Sequence changes in a minibinder against a DUF2190 family protein

A histidine on a β-strand marks the binding site of the target, a DUF2190 family protein from a Flavobacteriales bacterium. Its backbone pairs with a strand of the 78-residue starting binder, and its side chain forms a hydrogen bond with a binder glutamate. All structures here are computed, and every statement about binding rests on a predicted score for the interface rather than on a measurement.

Target sequence: MTANSGDNLRIHGLTAAADLSGKQYHAVALNTTGQVKVGAKTAANIGILQNDPVANEAASVVAAGMTKAYAGGDIPRGSWVTSNSTGQCVVSTTANASMIGRAVTVGASGKLFEVFVALTNY

Starting binder: SDDDAPKQLLNMLKTAEGKNLTIEVNSPEFLKIASSVLSKAPNQNIRLKFGGKEVNLDGMSAEELKKFFKEQAEKLSS

Predicted complex (target, then binder):
């Protein structure tokens, strides 16, 4: 597993609810049975997916701290980010349960950047 | 009643109740966070790894878990 160089908290032992093979470094949430799905605008995101599992394979998630993530648009350093409909990070316009954390580096659409996944109580 | 325990992480553990999870941390700061969360879920099948080493929590009573986390918090405070 290629890990970023930052400090983080990872969760192992979750499983993918569907084929997530294209979703490494995308935002994810849990479905009602505790399996991992792509995080959408209204989902309560749990973090950033670290691997690319197919359905029912193990999913590794950074739930707090430093991780690579895919940007879904231009993201200034220090911005709060949330997920778009495909699980990419975009600048957050309002507080909601989908909020992920803060950009550590500049994000550009379709490119990796670094995010600090914040533990929030929204 | 526990401002130190991250609600998001506690809610994730509740949703994944009954699964064999491992929380892996690589810093004292995240160890403190993980310890705070695990003290509120002492009877779940949750394992803790720190610095690549598994910390055995099996068979610990609530009192033993509180002692363990208190020792870790004191270590982080010094």
């Amino acid at each position: 597993m290629t890990a970023n160089s930052g400090d983080n908290l990872r969760i192992h032992g979750l499983t993918a609810a569907a084929d997530l093979s294209g979703k490494q470094y995308h935002a994810v949430a849990l479905n009602t049975t505790g399996q991992v799905k792509v995080g959408a605008k209204t989902a309560a995101n749990i973090g950033i997916l670290q691997n690319d599992p197919v359905a029912n394979e193990a999913a590794s998630v950074v739930a707090a701290g430093m991780t690579k993530a895919y940007a879904g648009g231009d993201i200034p350093r220090g911005s709060w980010v949330t997920s778009n409909s495909t699980g990419q990070c975009v600048v957050s316009t309002t507080a909601n349960a989908s909020m992920i954390g803060r950009a550590v580096t500049v994000g550009a659409s379709g490119k990796l950047f670094e995010v600090f996944v914040a533990l929030t109580n929204y | 009643s526990d401002d130190d325990a991250p609600k998001q992480l506690l809610n994730m553990l509740k949703t994944a109740e009954g699964k064999n999870l491992t929380i892996e941390v690589n810093s004292p700061e995240f160890l403190k966070i993980a310890s705070s969360v695990l003290s509120k879920a002492p009877n779940q099948n949750i394992r803790l790894k720190f610095g690549g080493k598994e910390v055995n929590l099996d068979g610990m009573s609530a009192e033993e878990l509180k002692k363990f986390f208190k020792e870790q918090a004191e270590k982080l405070s010094s």

In the starting model, binder strand 1 (L21 to V25) runs along target residues L9 to L14, which include that histidine, H12. Binder helix 1 reaches target I11, L30 and I46, while helix 2 lies over target D7 to L9. Each variant is built on and compared with the template, the best design so far. Residues belong to the binder unless identified as the target's.

1. L9→W/M12→Y/L21→N is expected to be a far weaker binder, and the model cannot place it reliably. In the template, M12 and L21 both lie against target I11, and L9 grazes it. Two large aromatics may crowd this nonpolar patch, while asparagine would cover it less well than leucine, but the effects cannot be separated.

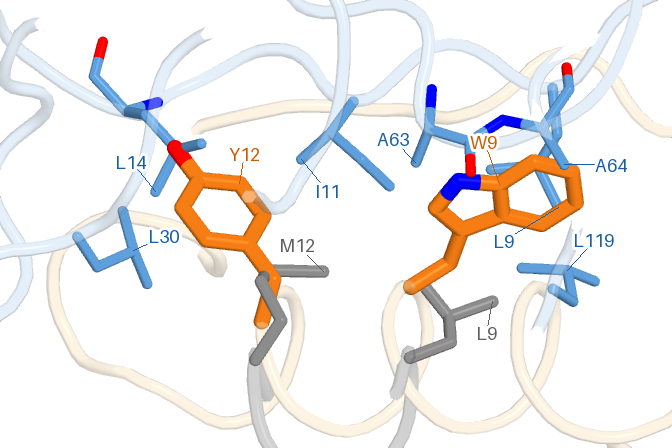
L9→W and M12→Y, overlaid on the template's pose, with old side chains gray, new ones orange and target residues, including I11, L30 and L119, blue. Throughout, dashed lines are the polar contacts of just the one model drawn; the text counts only contacts that most of the models share.

2. With Q8→R/F30→N, predicted affinity is about the same, and the template is kept. R8 retains the hydrogen bond to the backbone of target N45 and adds others to the backbone of target A97 and M99. The smaller N30 holds on to target N8 and L9 but gives up target D7, A64, G65 and F116. Gains and losses may cancel, or both may matter little.

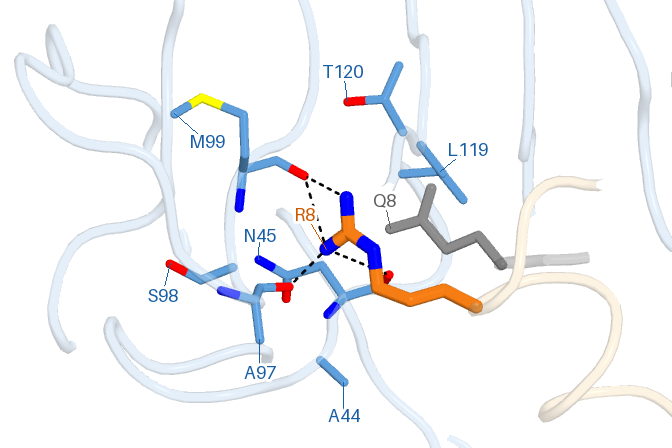
Q8→R with target N45, A97, M99 and L119.

3. Predicted affinity falls sharply for K7→R/I23→R/E24→D, which has no dependable bound structure. In the template, K7 only brushes target N121, I23 rests against target L9 and I11, and E24 hydrogen-bonds to target H12. A charge in the nonpolar space at position 23 is a likely cause, although the shorter aspartate could also contribute.

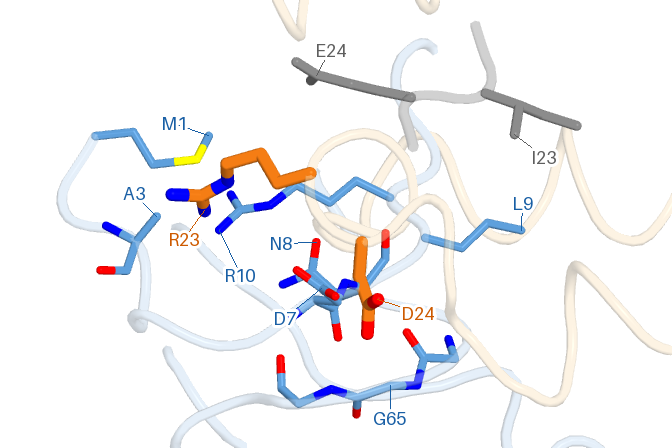
I23→R and E24→D, superposed on the template's pose, with target N8, L9 and R10.

4. K19→L/A34→L is far inferior by the score, and its placement is uncertain. Leucine cannot reproduce the side-chain hydrogen bonding of K19, which reaches the backbone of target T33. A34 scarcely meets target L9, but a larger residue there might displace helix 2.

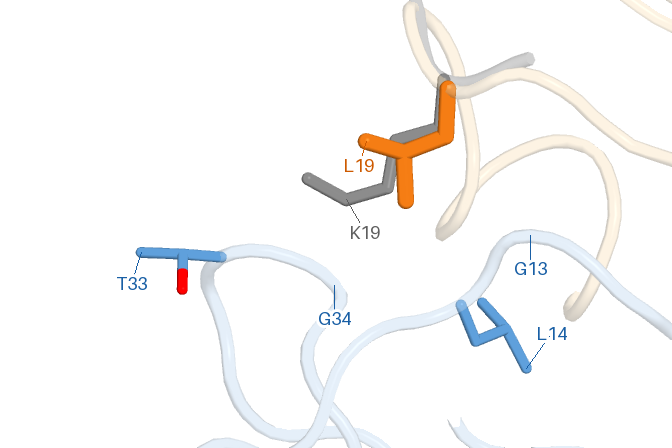
K19→L, laid onto the template's pose, near target G13, T33 and G34.

5. P6→Q/Q8→Y/T22→H is expected to be a much weaker binder. Positions 6 and 33 lose contact with target L119, and Y8 trades the hydrogen bond to target N45 for packing against target L119, T120 and N121. H22 keeps the backbone pairing with target H12. These modest shifts do not clearly explain so large a drop.

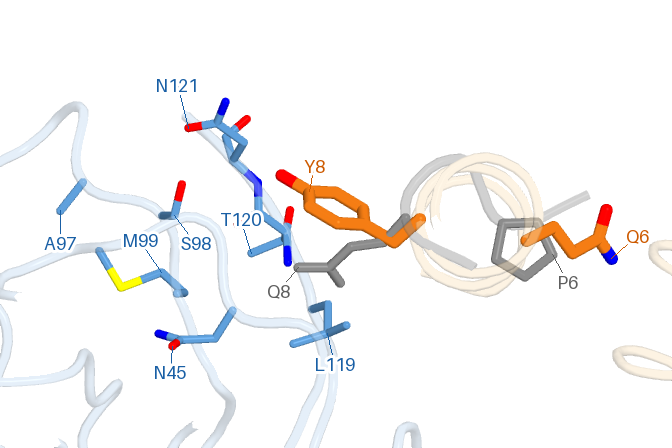
Q8→Y and P6→Q with target N45, L119, T120 and N121.

6. P6→E/K19→V is level with the template by the score and is not carried forward. V19 gives up the hydrogen bond to target T33 and only skims target G13, while positions 6 and 33 again leave target L119. These contacts appear dispensable, which shifts suspicion toward A34→L in variant 4 and toward the changes at positions 8 and 22 in variant 5.

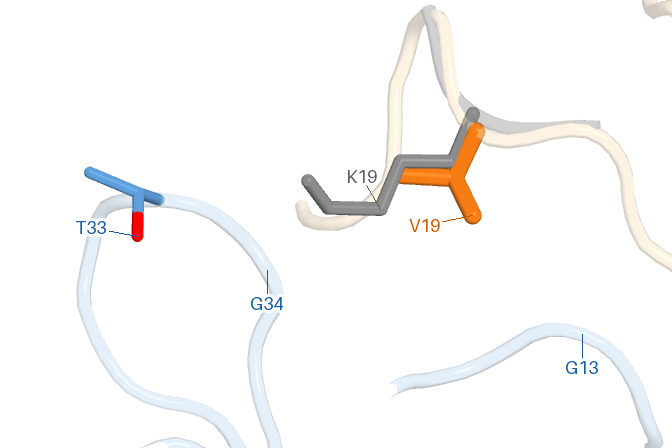
K19→V with target G13, T33 and G34.

7. For M12→L/E24→W, predicted affinity falls. L12 still meets target I11 and I46 but no longer reaches target L30. W24 preserves the backbone pairing with target R10, yet leans against target H12 where glutamate made a hydrogen bond. Either loss could matter, and contacts made by P6, Q8 and T22 also disappear.

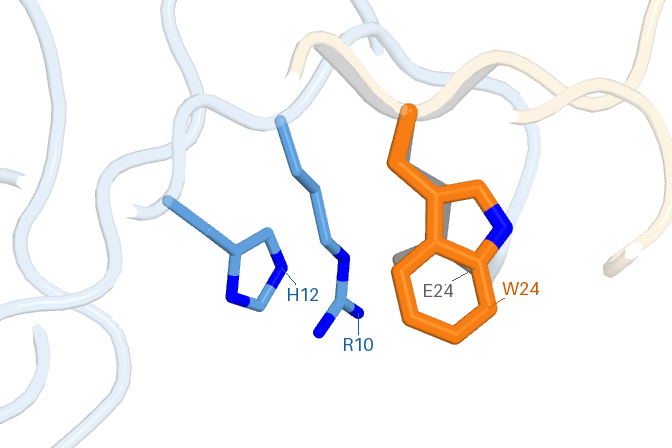
E24→W beside target R10 and H12.

8. M12→I/T22→I/F30→N is inferior by the score. Both isoleucines keep the contacts of the residues they replace, whereas N30 touches only target N8. K19 and N26 lose hydrogen bonds, and I33 leaves target L119. Since variant 2 tolerates F30→N, the cost probably depends on the combination.

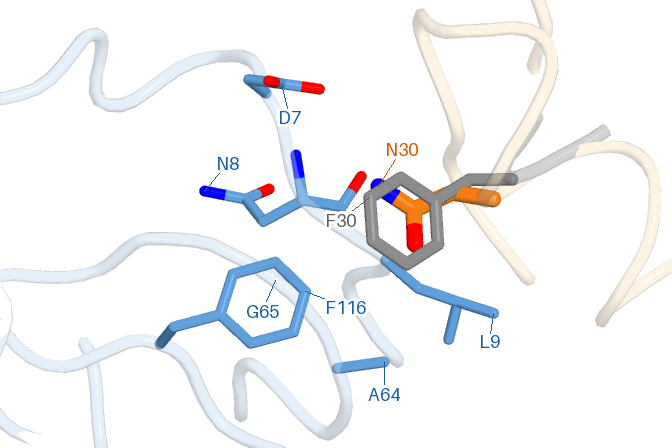
F30→N with target D7, N8, L9 and F116.

9. I23→L/F30→N leaves predicted affinity essentially unchanged, so the template stands. L23 keeps target I11 but loses target L9, and N30 meets target N8 and L9. Helix 1 contacts also shift, with M12 leaving target I46 and binder L9 gaining target A63. Leucine preserves the size and nonpolar character of position 23, which may be why it is accepted.

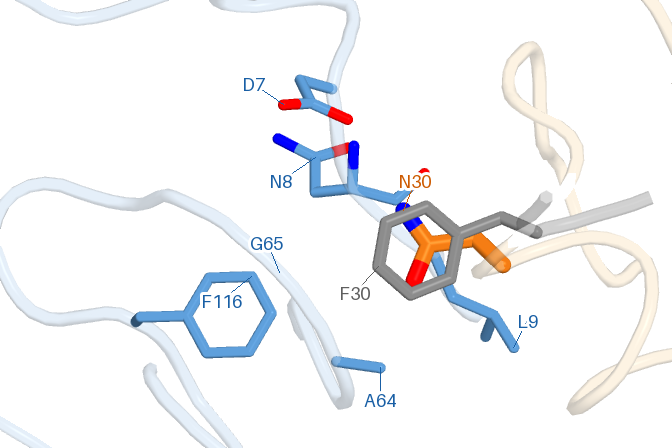
F30→N among target N8, L9, A64 and G65.

10. A steep fall in predicted affinity follows L21→G/E24→L/F30→Y, and no trustworthy complex emerges. Glycine removes the side chain that covers target I11, G13 and L14 and may loosen the strand. L24 cannot hydrogen-bond to the ring of target H12, and Y30 adds a hydroxyl to a well-surrounded side chain. As in variant 1, the loss of L21 is suspect but not isolated.

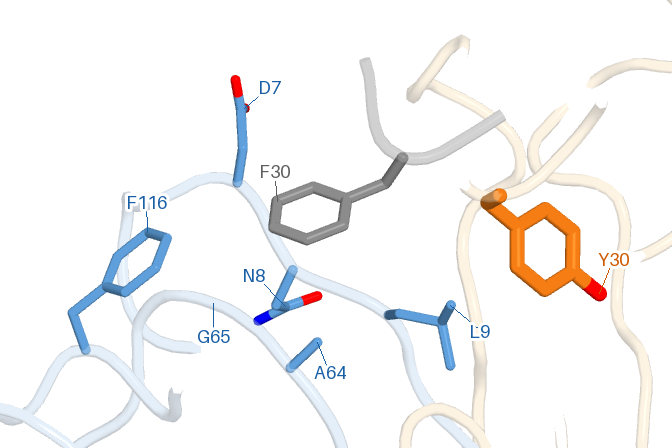
F30→Y, overlaid on the template's pose, with target D7, L9, A64 and F116.

11. With M12→I/K19→Q, predicted affinity rises, and this variant becomes the template. I12 covers target I11, L30 and I46 as methionine does, but with a less flexible side chain. Q19 hydrogen-bonds to the backbone of target T15 and G34, replacing the lysine's bond to target T33. An amide can both donate and accept hydrogen bonds, which may suit it to bridging these segments, though neither change is tested alone.

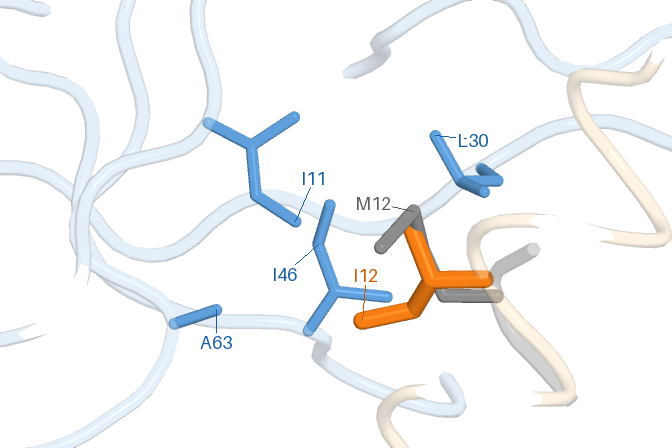
M12→I with target I11, L30, I46 and A63.

12. T22→I/F30→M/S78→Q is expected to bind about as well as the template and is not adopted. I22 maintains the pairing with target H12, which depends on backbone atoms. M30 keeps most of the phenylalanine's contacts, losing only target G65, and position 78 has no lasting contact before or after. An aromatic ring at position 30 seems unnecessary.

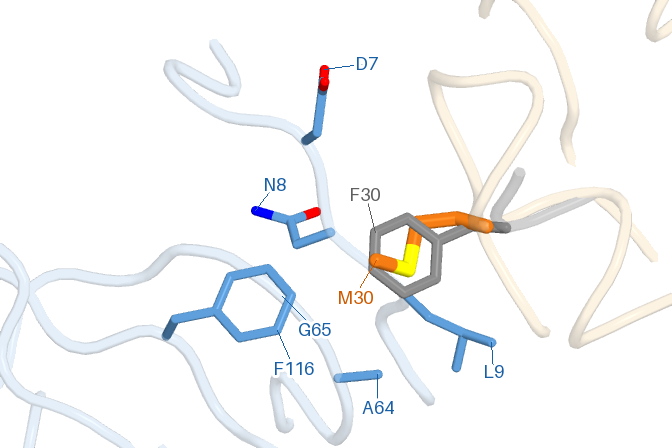
F30→M with target D7, L9, A64 and G65.

13. K14→R/N43→H/K49→R is superior by the score and becomes the template. Positions 14 and 43 make no consistent target contact in either form. R49, on strand 2, now just reaches target H12, and N26 gains packing against target D7. These small differences do not readily explain the gain, which may arise within the binder's own fold.

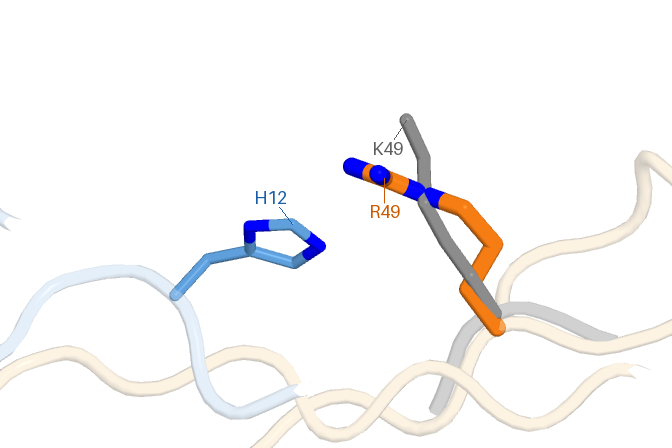
K49→R near target H12.

14. A5→E/F30→R is expected to be a weaker binder. The drop comes despite new contacts: E5 meets target A118, and R30 forms a salt bridge with target D7. Arginine also lies against the nonpolar target residues L9, A64 and F116, where shielding its charge from water may cost more than the bridge returns. Binder L9 also loses target L119.

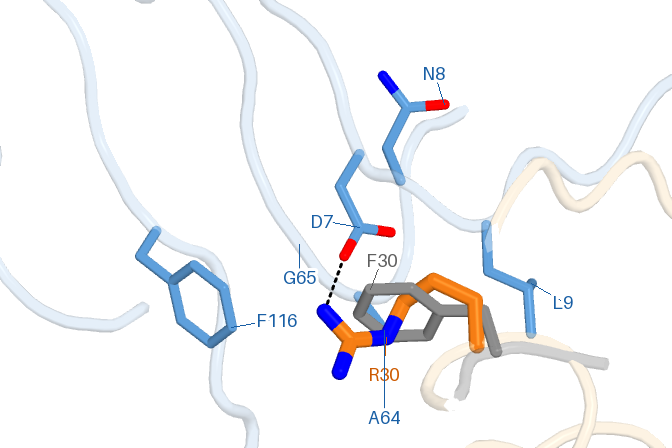
F30→R with target D7, L9, A64 and F116.

15. Predicted affinity falls greatly with I23→A/I33→L, and the model finds no convincing binding arrangement. In the template, I23 sits against target L9 and I33 against target L119. Alanine probably leaves a cavity beside the paired strands, consistent with a need for nonpolar bulk at position 23, although the milder I33→L cannot be excluded.

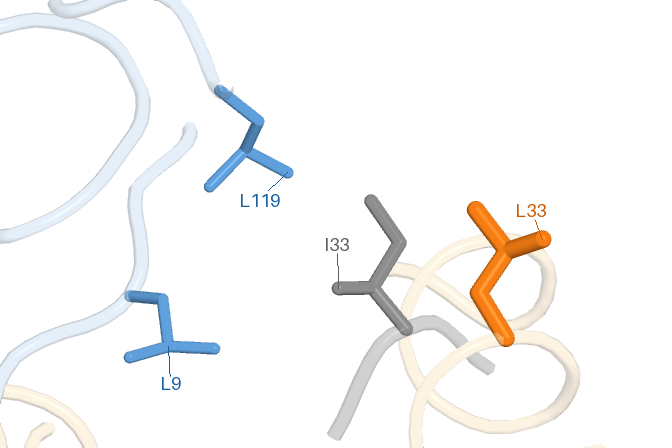
I33→L, superposed on the template's pose, with target L9 and L119.

16. By the score, A5→M/E24→Q/V25→D is far inferior, and its position on the target is unresolved. A5 has no stable contact to lose, and glutamine could in principle keep the hydrogen bond from E24 to target H12. The likeliest problem is aspartate, which puts a charge where V25 meets target L9.

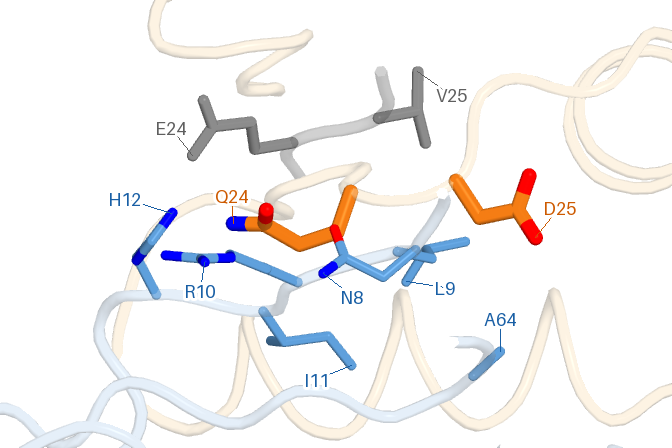
E24→Q and V25→D, laid onto the template's pose, with target L9, R10 and H12.

17. Q19→Y/A34→V is expected to be a far weaker binder and cannot be placed with confidence. Tyrosine removes the amide that links target T15 and G34, and valine enlarges a residue lying just within reach of target L9. The result resembles variant 4. Because position 19 accepts lysine, valine and glutamine, crowding at position 34 is the simpler inference, but both variants alter both positions.

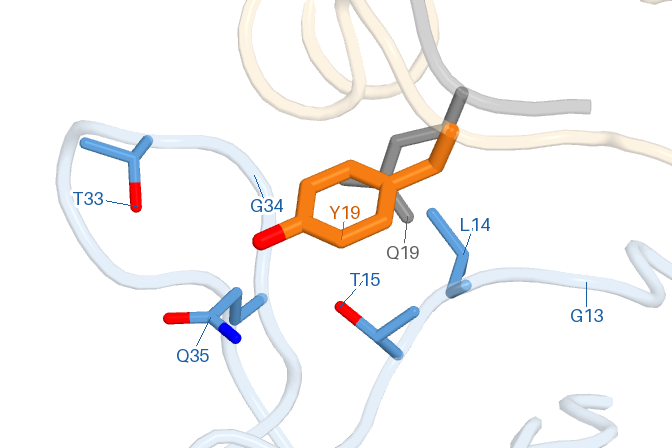
Q19→Y, overlaid on the template's pose, with target T15, T33 and G34.

The best design by prediction is variant 13, which carries M12→I/K14→R/K19→Q/N43→H/K49→R relative to the start and has a confidently modelled interface.

Final binder: SDDDAPKQLLNILRTAEGQNLTIEVNSPEFLKIASSVLSKAPHQNIRLRFGGKEVNLDGMSAEELKKFFKEQAEKLSS

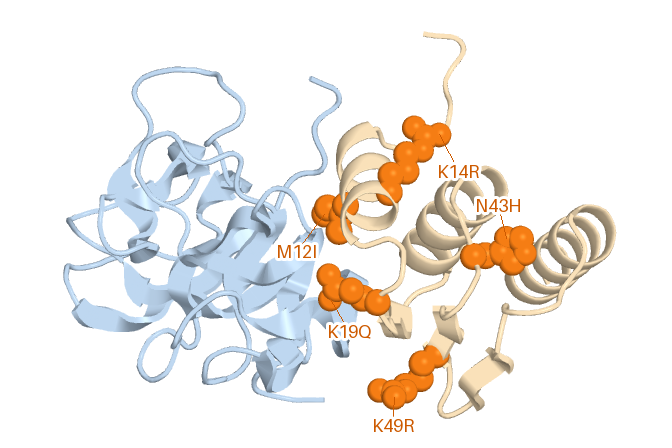
The final complex, with the target pale blue, the binder pale orange and side chains that differ from the start as orange spheres.

For this target, the predictions favor a binder strand whose backbone pairs with target H12 and R10 through positions 22 and 24, with nonpolar side chains at 21, 23 and 25 covering target L9, I11 and L14. Position 23 accepts isoleucine or leucine, and glutamate at 24 supplies a hydrogen bond to target H12. Beside the strand, the favored combination is isoleucine at 12, spanning target I11, L30 and I46, with glutamine at 19 bonding to the target backbone. Position 30 accommodates phenylalanine or methionine, and asparagine in some settings. R14, H43 and R49 are favored as a group, for reasons the contacts leave open.

The predictions argue against charged, polar or very small residues at the strand's nonpolar positions, against replacing E24, against arginine at 30, and against enlarging A34. Every variant combines several changes, so each of these preferences remains an inference.